Researcher: The target is a bacterial phosphoribosylglycinamide formyltransferase, with the sequence: MTLEAGPRPVPLAVFVSGRGSNLRSILEAQARGDLGAEVALVLSDRPEAPALEIARAAGAATWSRPWPGREGRDAFFEEADGALGAAGCRLICLAGFMRLLPAWLVRRHPNRILNIHPSLLPAFPGKDAQAQALAYGVKVTGCTVHLVDEQVDHGPILLQRAVEVHEGATVEELSQRILEEEHRLYPEAIRLYVRGGFRLTGRRVIRAGGEATKEA

The starting minibinder is: MVERTENETRYTFEKDGKDYEVIISDDEIIFRIDDDVFEFEVGGGIIDSKAPMTYDELDILDDLLDENGYVIEMNEDNELRVYPRDDDPDR

In silico complex, binder last:
Amino acid sequence: MTLEAGPRPVPLAVFVSGRGSNLRSILEAQARGDLGAEVALVLSDRPEAPALEIARAAGAATWSRPWPGREGRDAFFEEADGALGAAGCRLICLAGFMRLLPAWLVRRHPNRILNIHPSLLPAFPGKDAQAQALAYGVKVTGCTVHLVDEQVDHGPILLQRAVEVHEGATVEELSQRILEEEHRLYPEAIRLYVRGGFRLTGRRVIRAGGEATKEA
Amino acid sequence: MVERTENETRYTFEKDGKDYEVIISDDEIIFRIDDDVFEFEVGGGIIDSKAPMTYDELDILDDLLDENGYVIEMNEDNELRVYPRDDDPDR
Repeated sequence: MTLEAGPRPVPLAVFVSGRGSNLRSILEAQARGDLGAEVALVLSDRPEAPALEIARAAGAATWSRPWPGREGRDAFFEEADGALGAAGCRLICLAGFMRLLPAWLVRRHPNRILNIHPSLLPAFPGKDAQAQALAYGVKVTGCTVHLVDEQVDHGPILLQRAVEVHEGATVEELSQRILEEEHRLYPEAIRLYVRGGFRLTGRRVIRAGGEATKEA
Repeated sequence: MVERTENETRYTFEKDGKDYEVIISDDEIIFRIDDDVFEFEVGGGIIDSKAPMTYDELDILDDLLDENGYVIEMNEDNELRVYPRDDDPDR
């Protein structure tokens, strides 16, 4: 086994609405040769999003449209999906994207959408995950990269990273430490995804024993 | 079925074998699917929920909120939030 000598990098898209700190870490991993994939498209609902400047500086193609409101939502996502196809994207990575994906788009891309959440799912899904963890008094929290399926924040987990909760930590301090680990975890999860060698059994991501590769 | 008062709009309907009740008021949104209840504070997020919401269920809620002048979206922490649509409906 050596996936490093295999096919060309998998083209992927990154969906963003804001500053793009996870996008930056993904692009930095690409530049180091540590991604195994190529960011072929950076897509945004905000033409002025700072993440688009990061994309352009790294040489990635961009696509953006002003958000058209609810009545134009389906048209927006049909155009976005068309741009994904034109760029040959095989994977979608959500990285601070504020718009809700329509269910039909999720169904159109089975097992090809990744998301990152700032908790060790299933703990603290949804709102204020870092604040919930702190208020509950957990000693360990973290972040999770998972596939997007029909249930919000609930799809099969690819990777998780633990973060210790220090005595006296504030929400701001914990959130920053989690974000730093997200920046490491997301590129690692992308590498895992594009190398393959796993199966989904129900909601479990399982490395194939007979097709097992050397340490990845 | 839609029932409107000064401060509340209530939807009651059946879809795909499930019973929906959606109550939209100035301070909160209640979205019931059979025995599952999702409560939102207007200006905030989910107050109480026992089960994850599906994207299909979210599409239904999004449509009803839009009809009543509200927006539902993710914030930067990947959390659902509901708030009144501003005077610029394109943002």

Modeller: All the structures and outcomes here are computed predictions, not laboratory measurements.

Researcher: What does Thr12→Val do to the binder?

Modeller: It is predicted to be tolerated, with no gain, so the starting design remains the parent. Neither side chain at this strand position makes lasting contact with the target. Elsewhere, binder Glu79 loses its contacts with target Gly126 and Ala129, at no apparent cost.

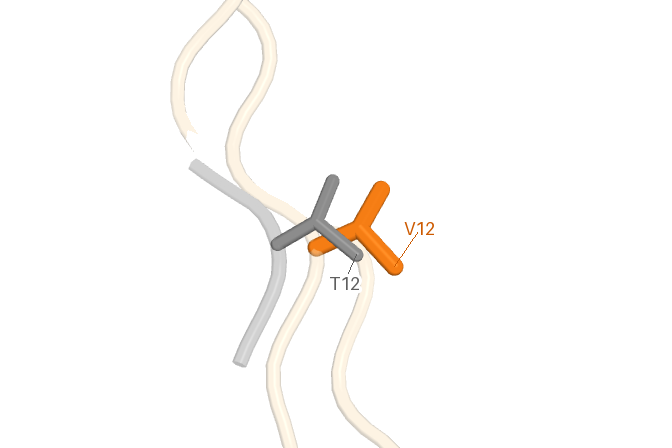
Thr12→Val has no target residue near enough to draw; in the close-ups, old side chains are gray, new ones orange and target residues blue. In every panel, a dashed line is a polar contact in that particular model; the text counts only contacts that most of the models share.

Researcher: And Arg81→Met?

Modeller: Expected affinity is about the same, and the parent stays. Arginine on this binder strand forms a salt bridge with target Asp128, whereas methionine rests against target Lys127. The bridge appears dispensable.

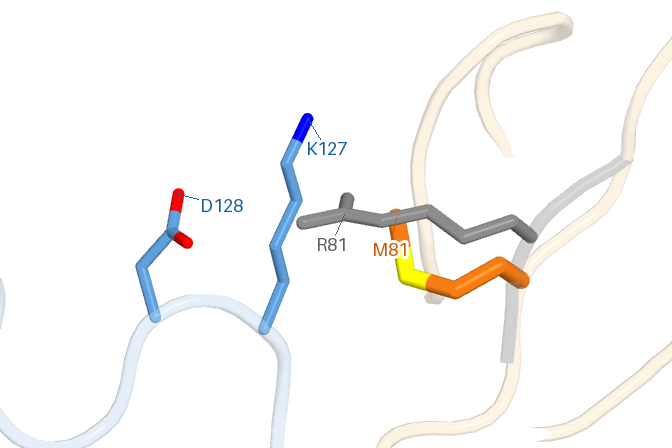
Arg81→Met with target Lys127 and Asp128.

Researcher: How does Leu58→Tyr + Asp62→Glu + Asp77→Asn fare?

Modeller: The calculation strongly disfavors it. In the parent's helix, Leu58 sits against target Leu100, and Asp62 pairs with target Arg70 and Arg73. Binder Asp77, in a loop, only grazes target Pro118 and Gln130. The candidate cannot be placed reliably on the target, and no single mutation can be blamed from this result.

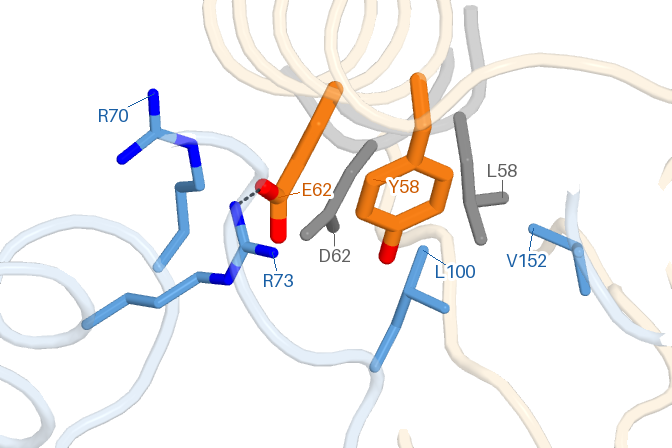
Asp62→Glu and Leu58→Tyr with target Arg70, Arg73, Leu100 and Val152.

Researcher: What about Leu58→Ile alone?

Modeller: That is expected to reduce affinity sharply, and the binding mode becomes uncertain. Isoleucine is as large and as hydrophobic as leucine, but it branches closer to the backbone and suits a helix less well. The fit against target Leu100 may therefore depend on shape.

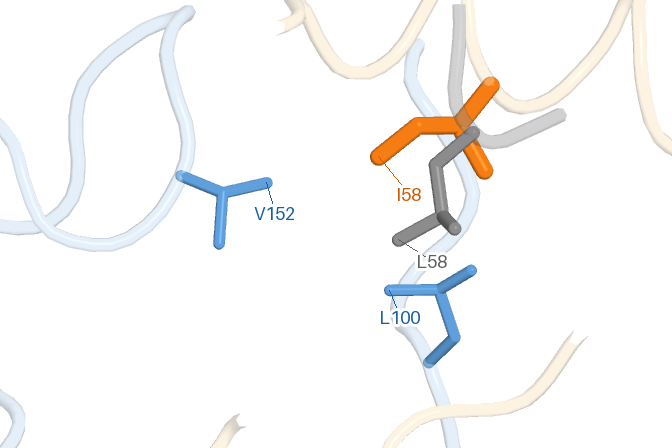
Leu58→Ile with target Leu100 and Val152.

Researcher: Take Ile47→Leu + Leu58→Tyr + Ile72→Val.

Modeller: The set is predicted to be very damaging. Binder Ile47 has no persistent target contact in the parent, but Leu58 and the strand residue Ile72 both lean on target Leu100. Altering both could spoil that hydrophobic cluster, though no dependable arrangement emerges to show it.

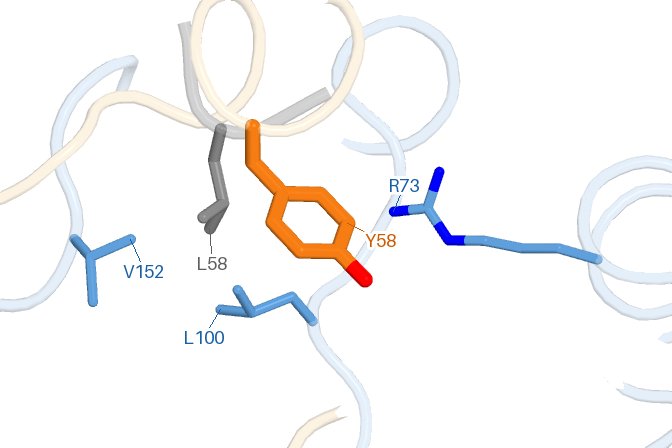
Leu58→Tyr with target Arg73, Leu100 and Val152.

Researcher: How about Ile46→Glu + Ile72→Leu + Asp90→Phe?

Modeller: This candidate is disfavored by the calculation. In the parent's loops, Ile46 brushes target Lys127 and Asp90 has no regular partner, while Ile72 on its strand meets target Leu100. The new complex is too uncertain to separate the effects.

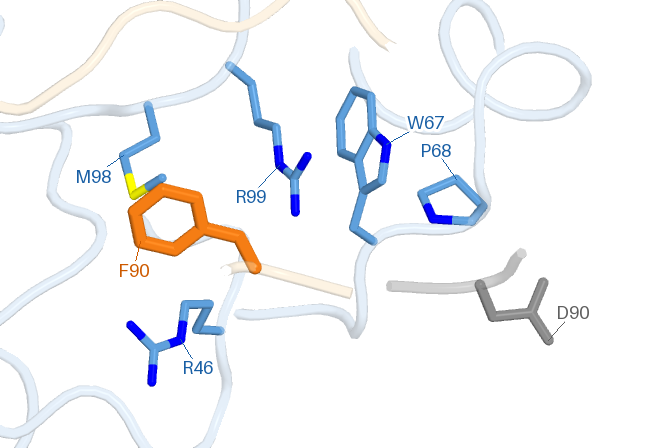
Asp90→Phe, with the candidate laid onto the parent's pose, near target Arg46, Trp67, Pro68, Met98 and Arg99.

Researcher: What happens with Arg81→Tyr?

Modeller: It is predicted to be neutral, so the parent is unchanged. The salt bridge to target Asp128 goes, and tyrosine finds no stable contact in its place. As with methionine, losing the charge seems to cost little.

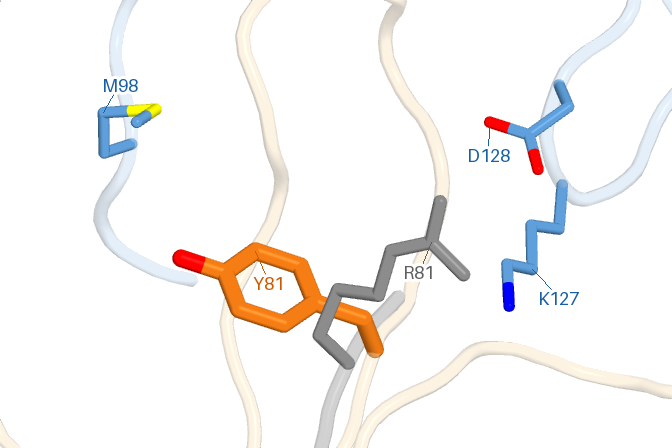
Arg81→Tyr with target Met98, Lys127 and Asp128.

Researcher: And Leu58→Phe?

Modeller: A large drop in affinity is expected. The leucine that meets target Leu100 gives way to a rigid ring, and the binder's position becomes unclear. With isoleucine also faring badly, I infer that hydrophobicity is not enough here without leucine's shape.

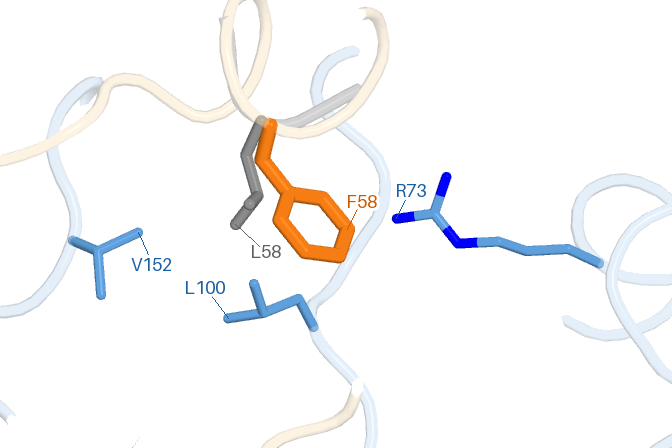
Leu58→Phe with target Arg73, Leu100 and Val152.

Researcher: What does Asp66→Leu do?

Modeller: The calculation heavily disfavors it. Binder Asp66 lies on the helix against target Arg70, and the candidate has no well-defined placement. Although the aspartate forms no salt bridge in the parent, its negative charge plausibly suits this arginine-rich patch.

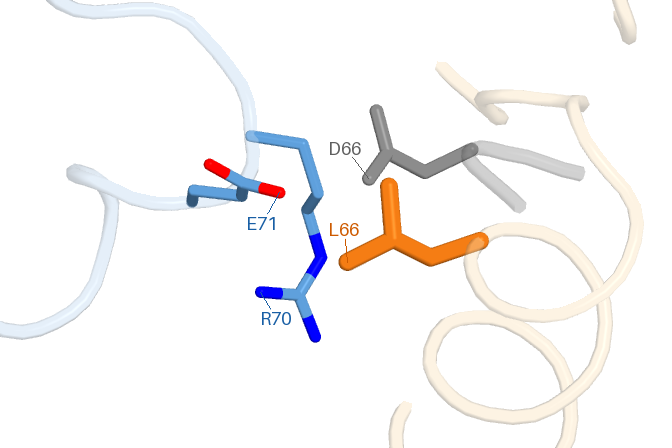
Asp66→Leu with target Arg70 and Glu71.

Researcher: How is Leu80→Trp judged?

Modeller: It is predicted to be damaging. Binder Leu80, on a strand, makes only glancing contact with target Leu100. Tryptophan may be too bulky for that space or for the binder's own fold, but the modelled complex is too doubtful to tell.

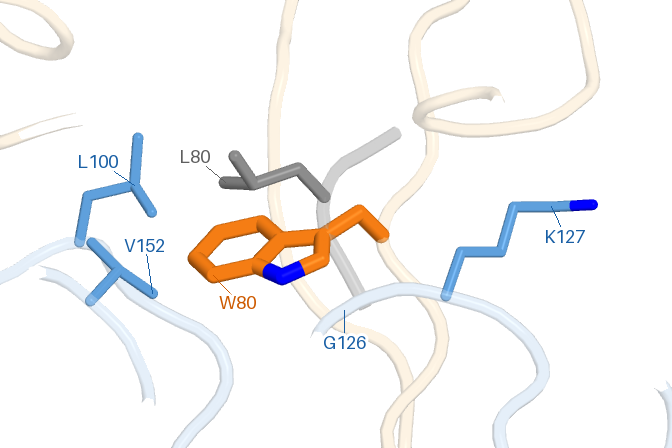
Leu80→Trp with target Leu100, Gly126, Lys127 and Val152.

Researcher: What about Ile46→Leu?

Modeller: This is expected to enhance affinity, and the candidate becomes the parent. Where isoleucine only skims target Lys127, leucine makes a backbone-to-backbone hydrogen bond with it, so the different branching may let the loop settle closer. Binder Asp77 now contacts target Pro118, Asn78 trades its hydrogen bond with target Asp153 for one with the backbone of target Ile116, and Glu79 leaves target Gly126.

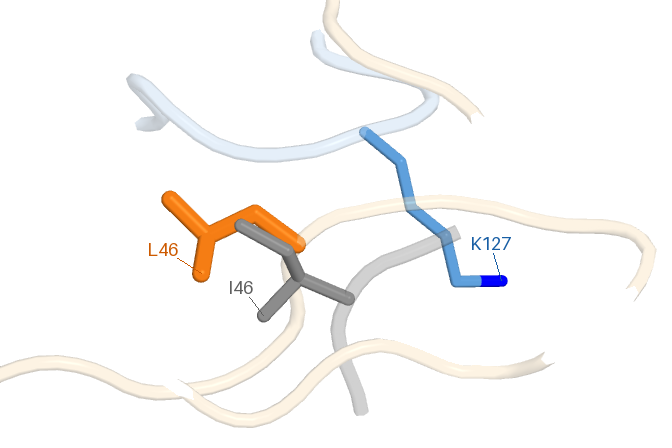
Ile46→Leu with target Lys127.

Researcher: On that parent, how does Asp59→Asn + Glu76→Leu + Glu79→Asp do?

Modeller: It is expected to reduce affinity greatly. In the parent's helix, Asp59 bridges to target Arg73 and hydrogen-bonds to the backbone of target Ala103. Binder Glu79 reaches from its strand to the backbone of target Asp128 and Ala129, while the loop residue Glu76 hardly meets target Gly96. Neutralizing Asp59 or shortening Glu79 could each matter, but the candidate has no trustworthy placement to distinguish them.

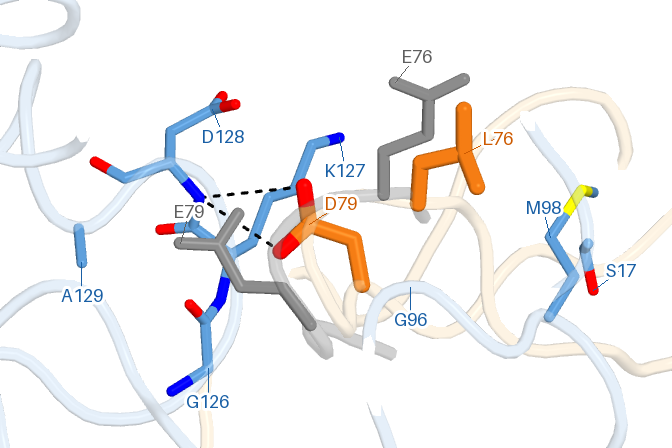
Glu79→Asp and Glu76→Leu with target Gly96, Met98, Lys127, Asp128 and Ala129.

Researcher: And Arg81→Gln?

Modeller: Predicted affinity is essentially unchanged, and the parent stays. In this parent, Arg81 already lacks a consistent partner, and glutamine merely brushes target Met98. The position seems permissive.

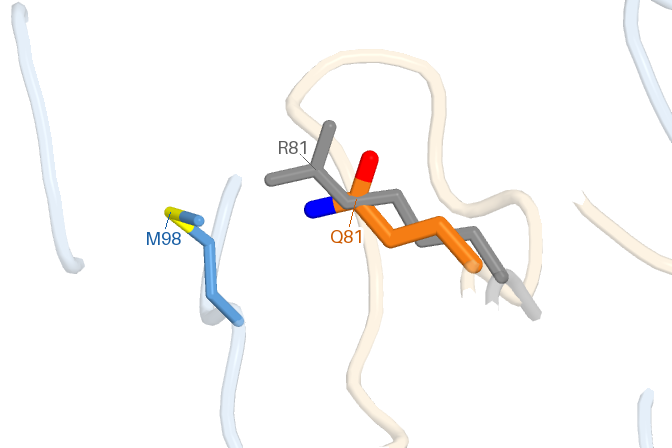
Arg81→Gln with target Met98.

Researcher: Take Gly44→Gln + Asp56→Gln + Met74→Tyr.

Modeller: The combination is disfavored by the calculation. On the binder's strands, position 44 still only grazes target Lys127, and Tyr74 keeps methionine's contacts with target Met98 and Leu100. On the helix, Gln56 gives up the salt bridge to target Arg107. Binder Glu41 and Leu46 also lose their bonds to target Lys127, and Asp77 slips off target Pro118. Any of these losses could contribute.

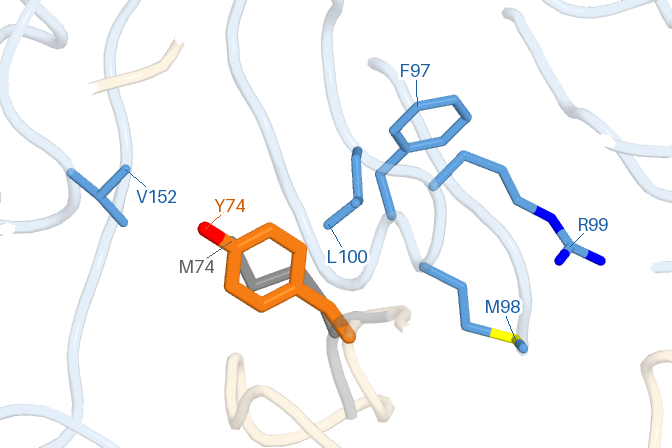
Met74→Tyr with target Phe97, Met98, Arg99, Leu100 and Val152.

Researcher: What does Tyr55→Phe do?

Modeller: It is expected to reduce affinity. Phenylalanine on the helix retains the contacts with target Ala103, Val106, Val148, Asp149, Glu150 and Val152, including the backbone hydrogen bond to Glu150. It loses touch with target Leu101, which suggests that tyrosine's hydroxyl helps fill the site.

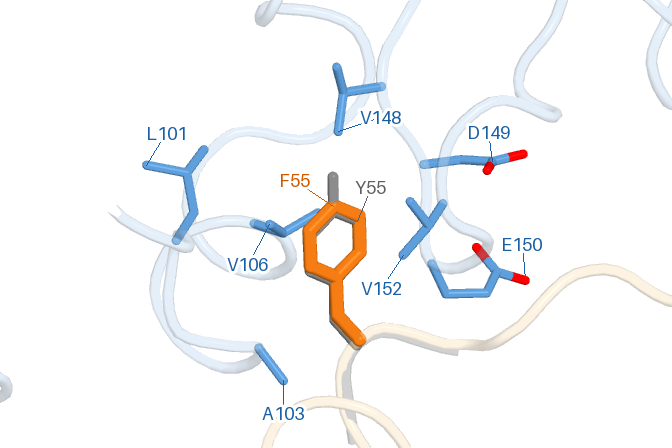
Tyr55→Phe with target Leu101, Ala103, Val106, Val148, Asp149, Glu150 and Val152.

Researcher: How about Met74→Arg?

Modeller: The calculation strongly favors it, making this the new parent. Arginine preserves the backbone hydrogen bond and close contact with target Met98, lets go of target Leu100, and adds a salt bridge to target Asp153. Its long chain can probably stand in for methionine while delivering a complementary charge. Elsewhere, binder Arg81 regains its bridge to target Asp128, Glu79 sits less snugly against that residue, and Asp77 eases off target Pro118.

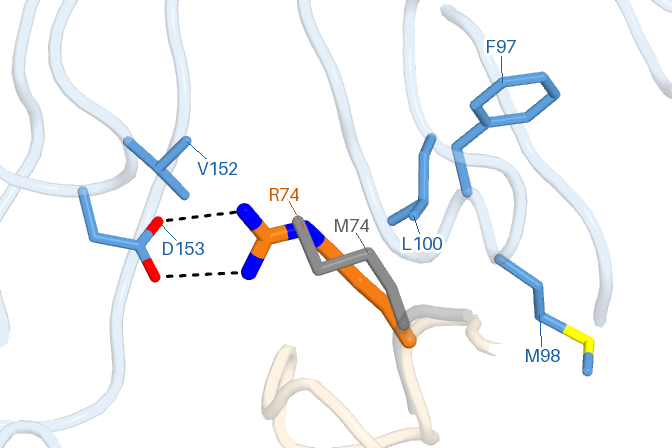
Met74→Arg with target Phe97, Met98, Leu100, Val152 and Asp153.

Researcher: And Asp77→Asn alone?

Modeller: It is predicted to be tolerated without benefit, so it is not kept. The binder's loop aspartate just skims target Pro118, and asparagine skims both that and target Gln130. Charge seems unimportant at this edge.

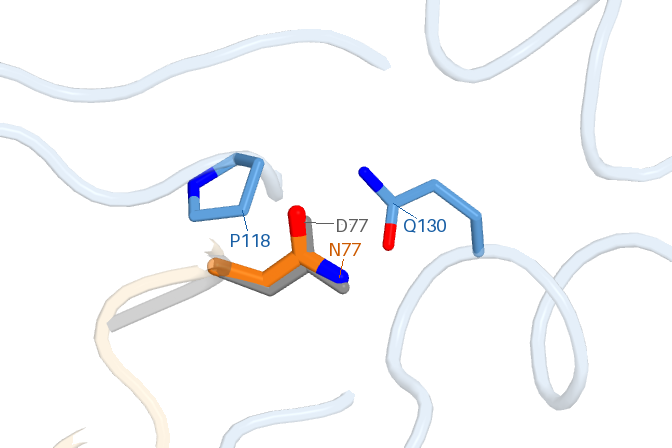
Asp77→Asn with target Pro118 and Gln130.

Researcher: What about Ala51→Gly + Pro52→Ile + Asp90→Tyr?

Modeller: These loop mutations are together predicted to be advantageous, and all are kept. Position 51 stays clear of the target, and Ile52 lies against target Gln151 and His154 as proline does. Tyr90 gains a contact with target Met98, a suitable partner for an aromatic ring. Binder Leu46 and Ile47 also settle against target Gly126 and Lys127, respectively. The gain cannot be assigned to any one mutation.

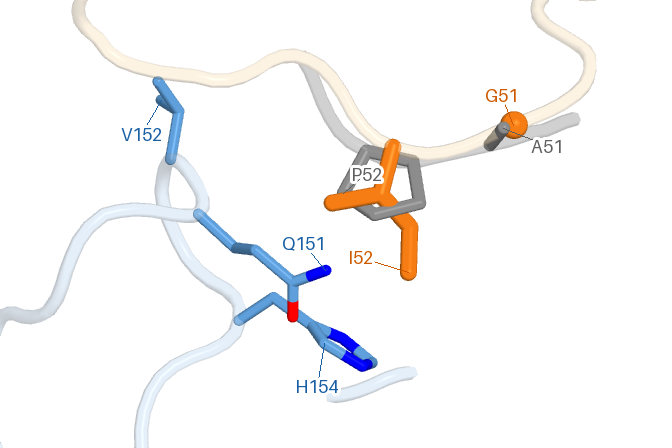
Pro52→Ile and Ala51→Gly with target Gln151, Val152 and His154.

Researcher: Which design is best overall?

Modeller: The one carrying Ile46→Leu + Ala51→Gly + Pro52→Ile + Met74→Arg + Asp90→Tyr. It is strongly favored over the start, and its interface is predicted with confidence. Its sequence is: MVERTENETRYTFEKDGKDYEVIISDDEIIFRIDDDVFEFEVGGGLIDSKGIMTYDELDILDDLLDENGYVIERNEDNELRVYPRDDDPYR

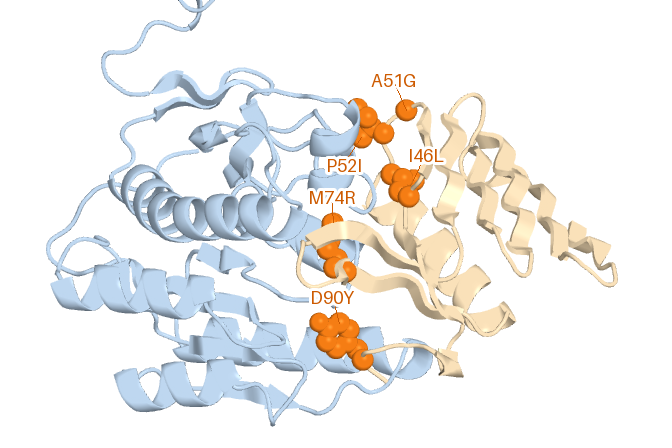
The final complex, with the target pale blue, the binder pale orange and side chains that differ from the start as orange spheres.

Researcher: So what does this target want from a binder?

Modeller: The predictions favor a closely fitted hydrophobic center with complementary charges around it. Binder Leu58 and Ile72 cover target Leu100, and Tyr55 fills the site by target Val106, Val148 and Val152. Acidic helix residues at 56, 59, 62, 63 and 66 face target Arg70, Arg73 and Arg107, while binder Glu73 meets target Arg99.

They also favor arginine at binder position 74, reaching past target Met98 to Asp153, and leucine at 46, whose backbone bonds to target Lys127. Ile52 and Tyr90 add nonpolar contacts, though their individual value is unresolved. Binder positions 12, 77 and 81 appear forgiving.

The changes to avoid, on these predictions, are isoleucine or an aromatic ring at binder position 58, leucine at 66, tryptophan at 80 and removal of the Tyr55 hydroxyl.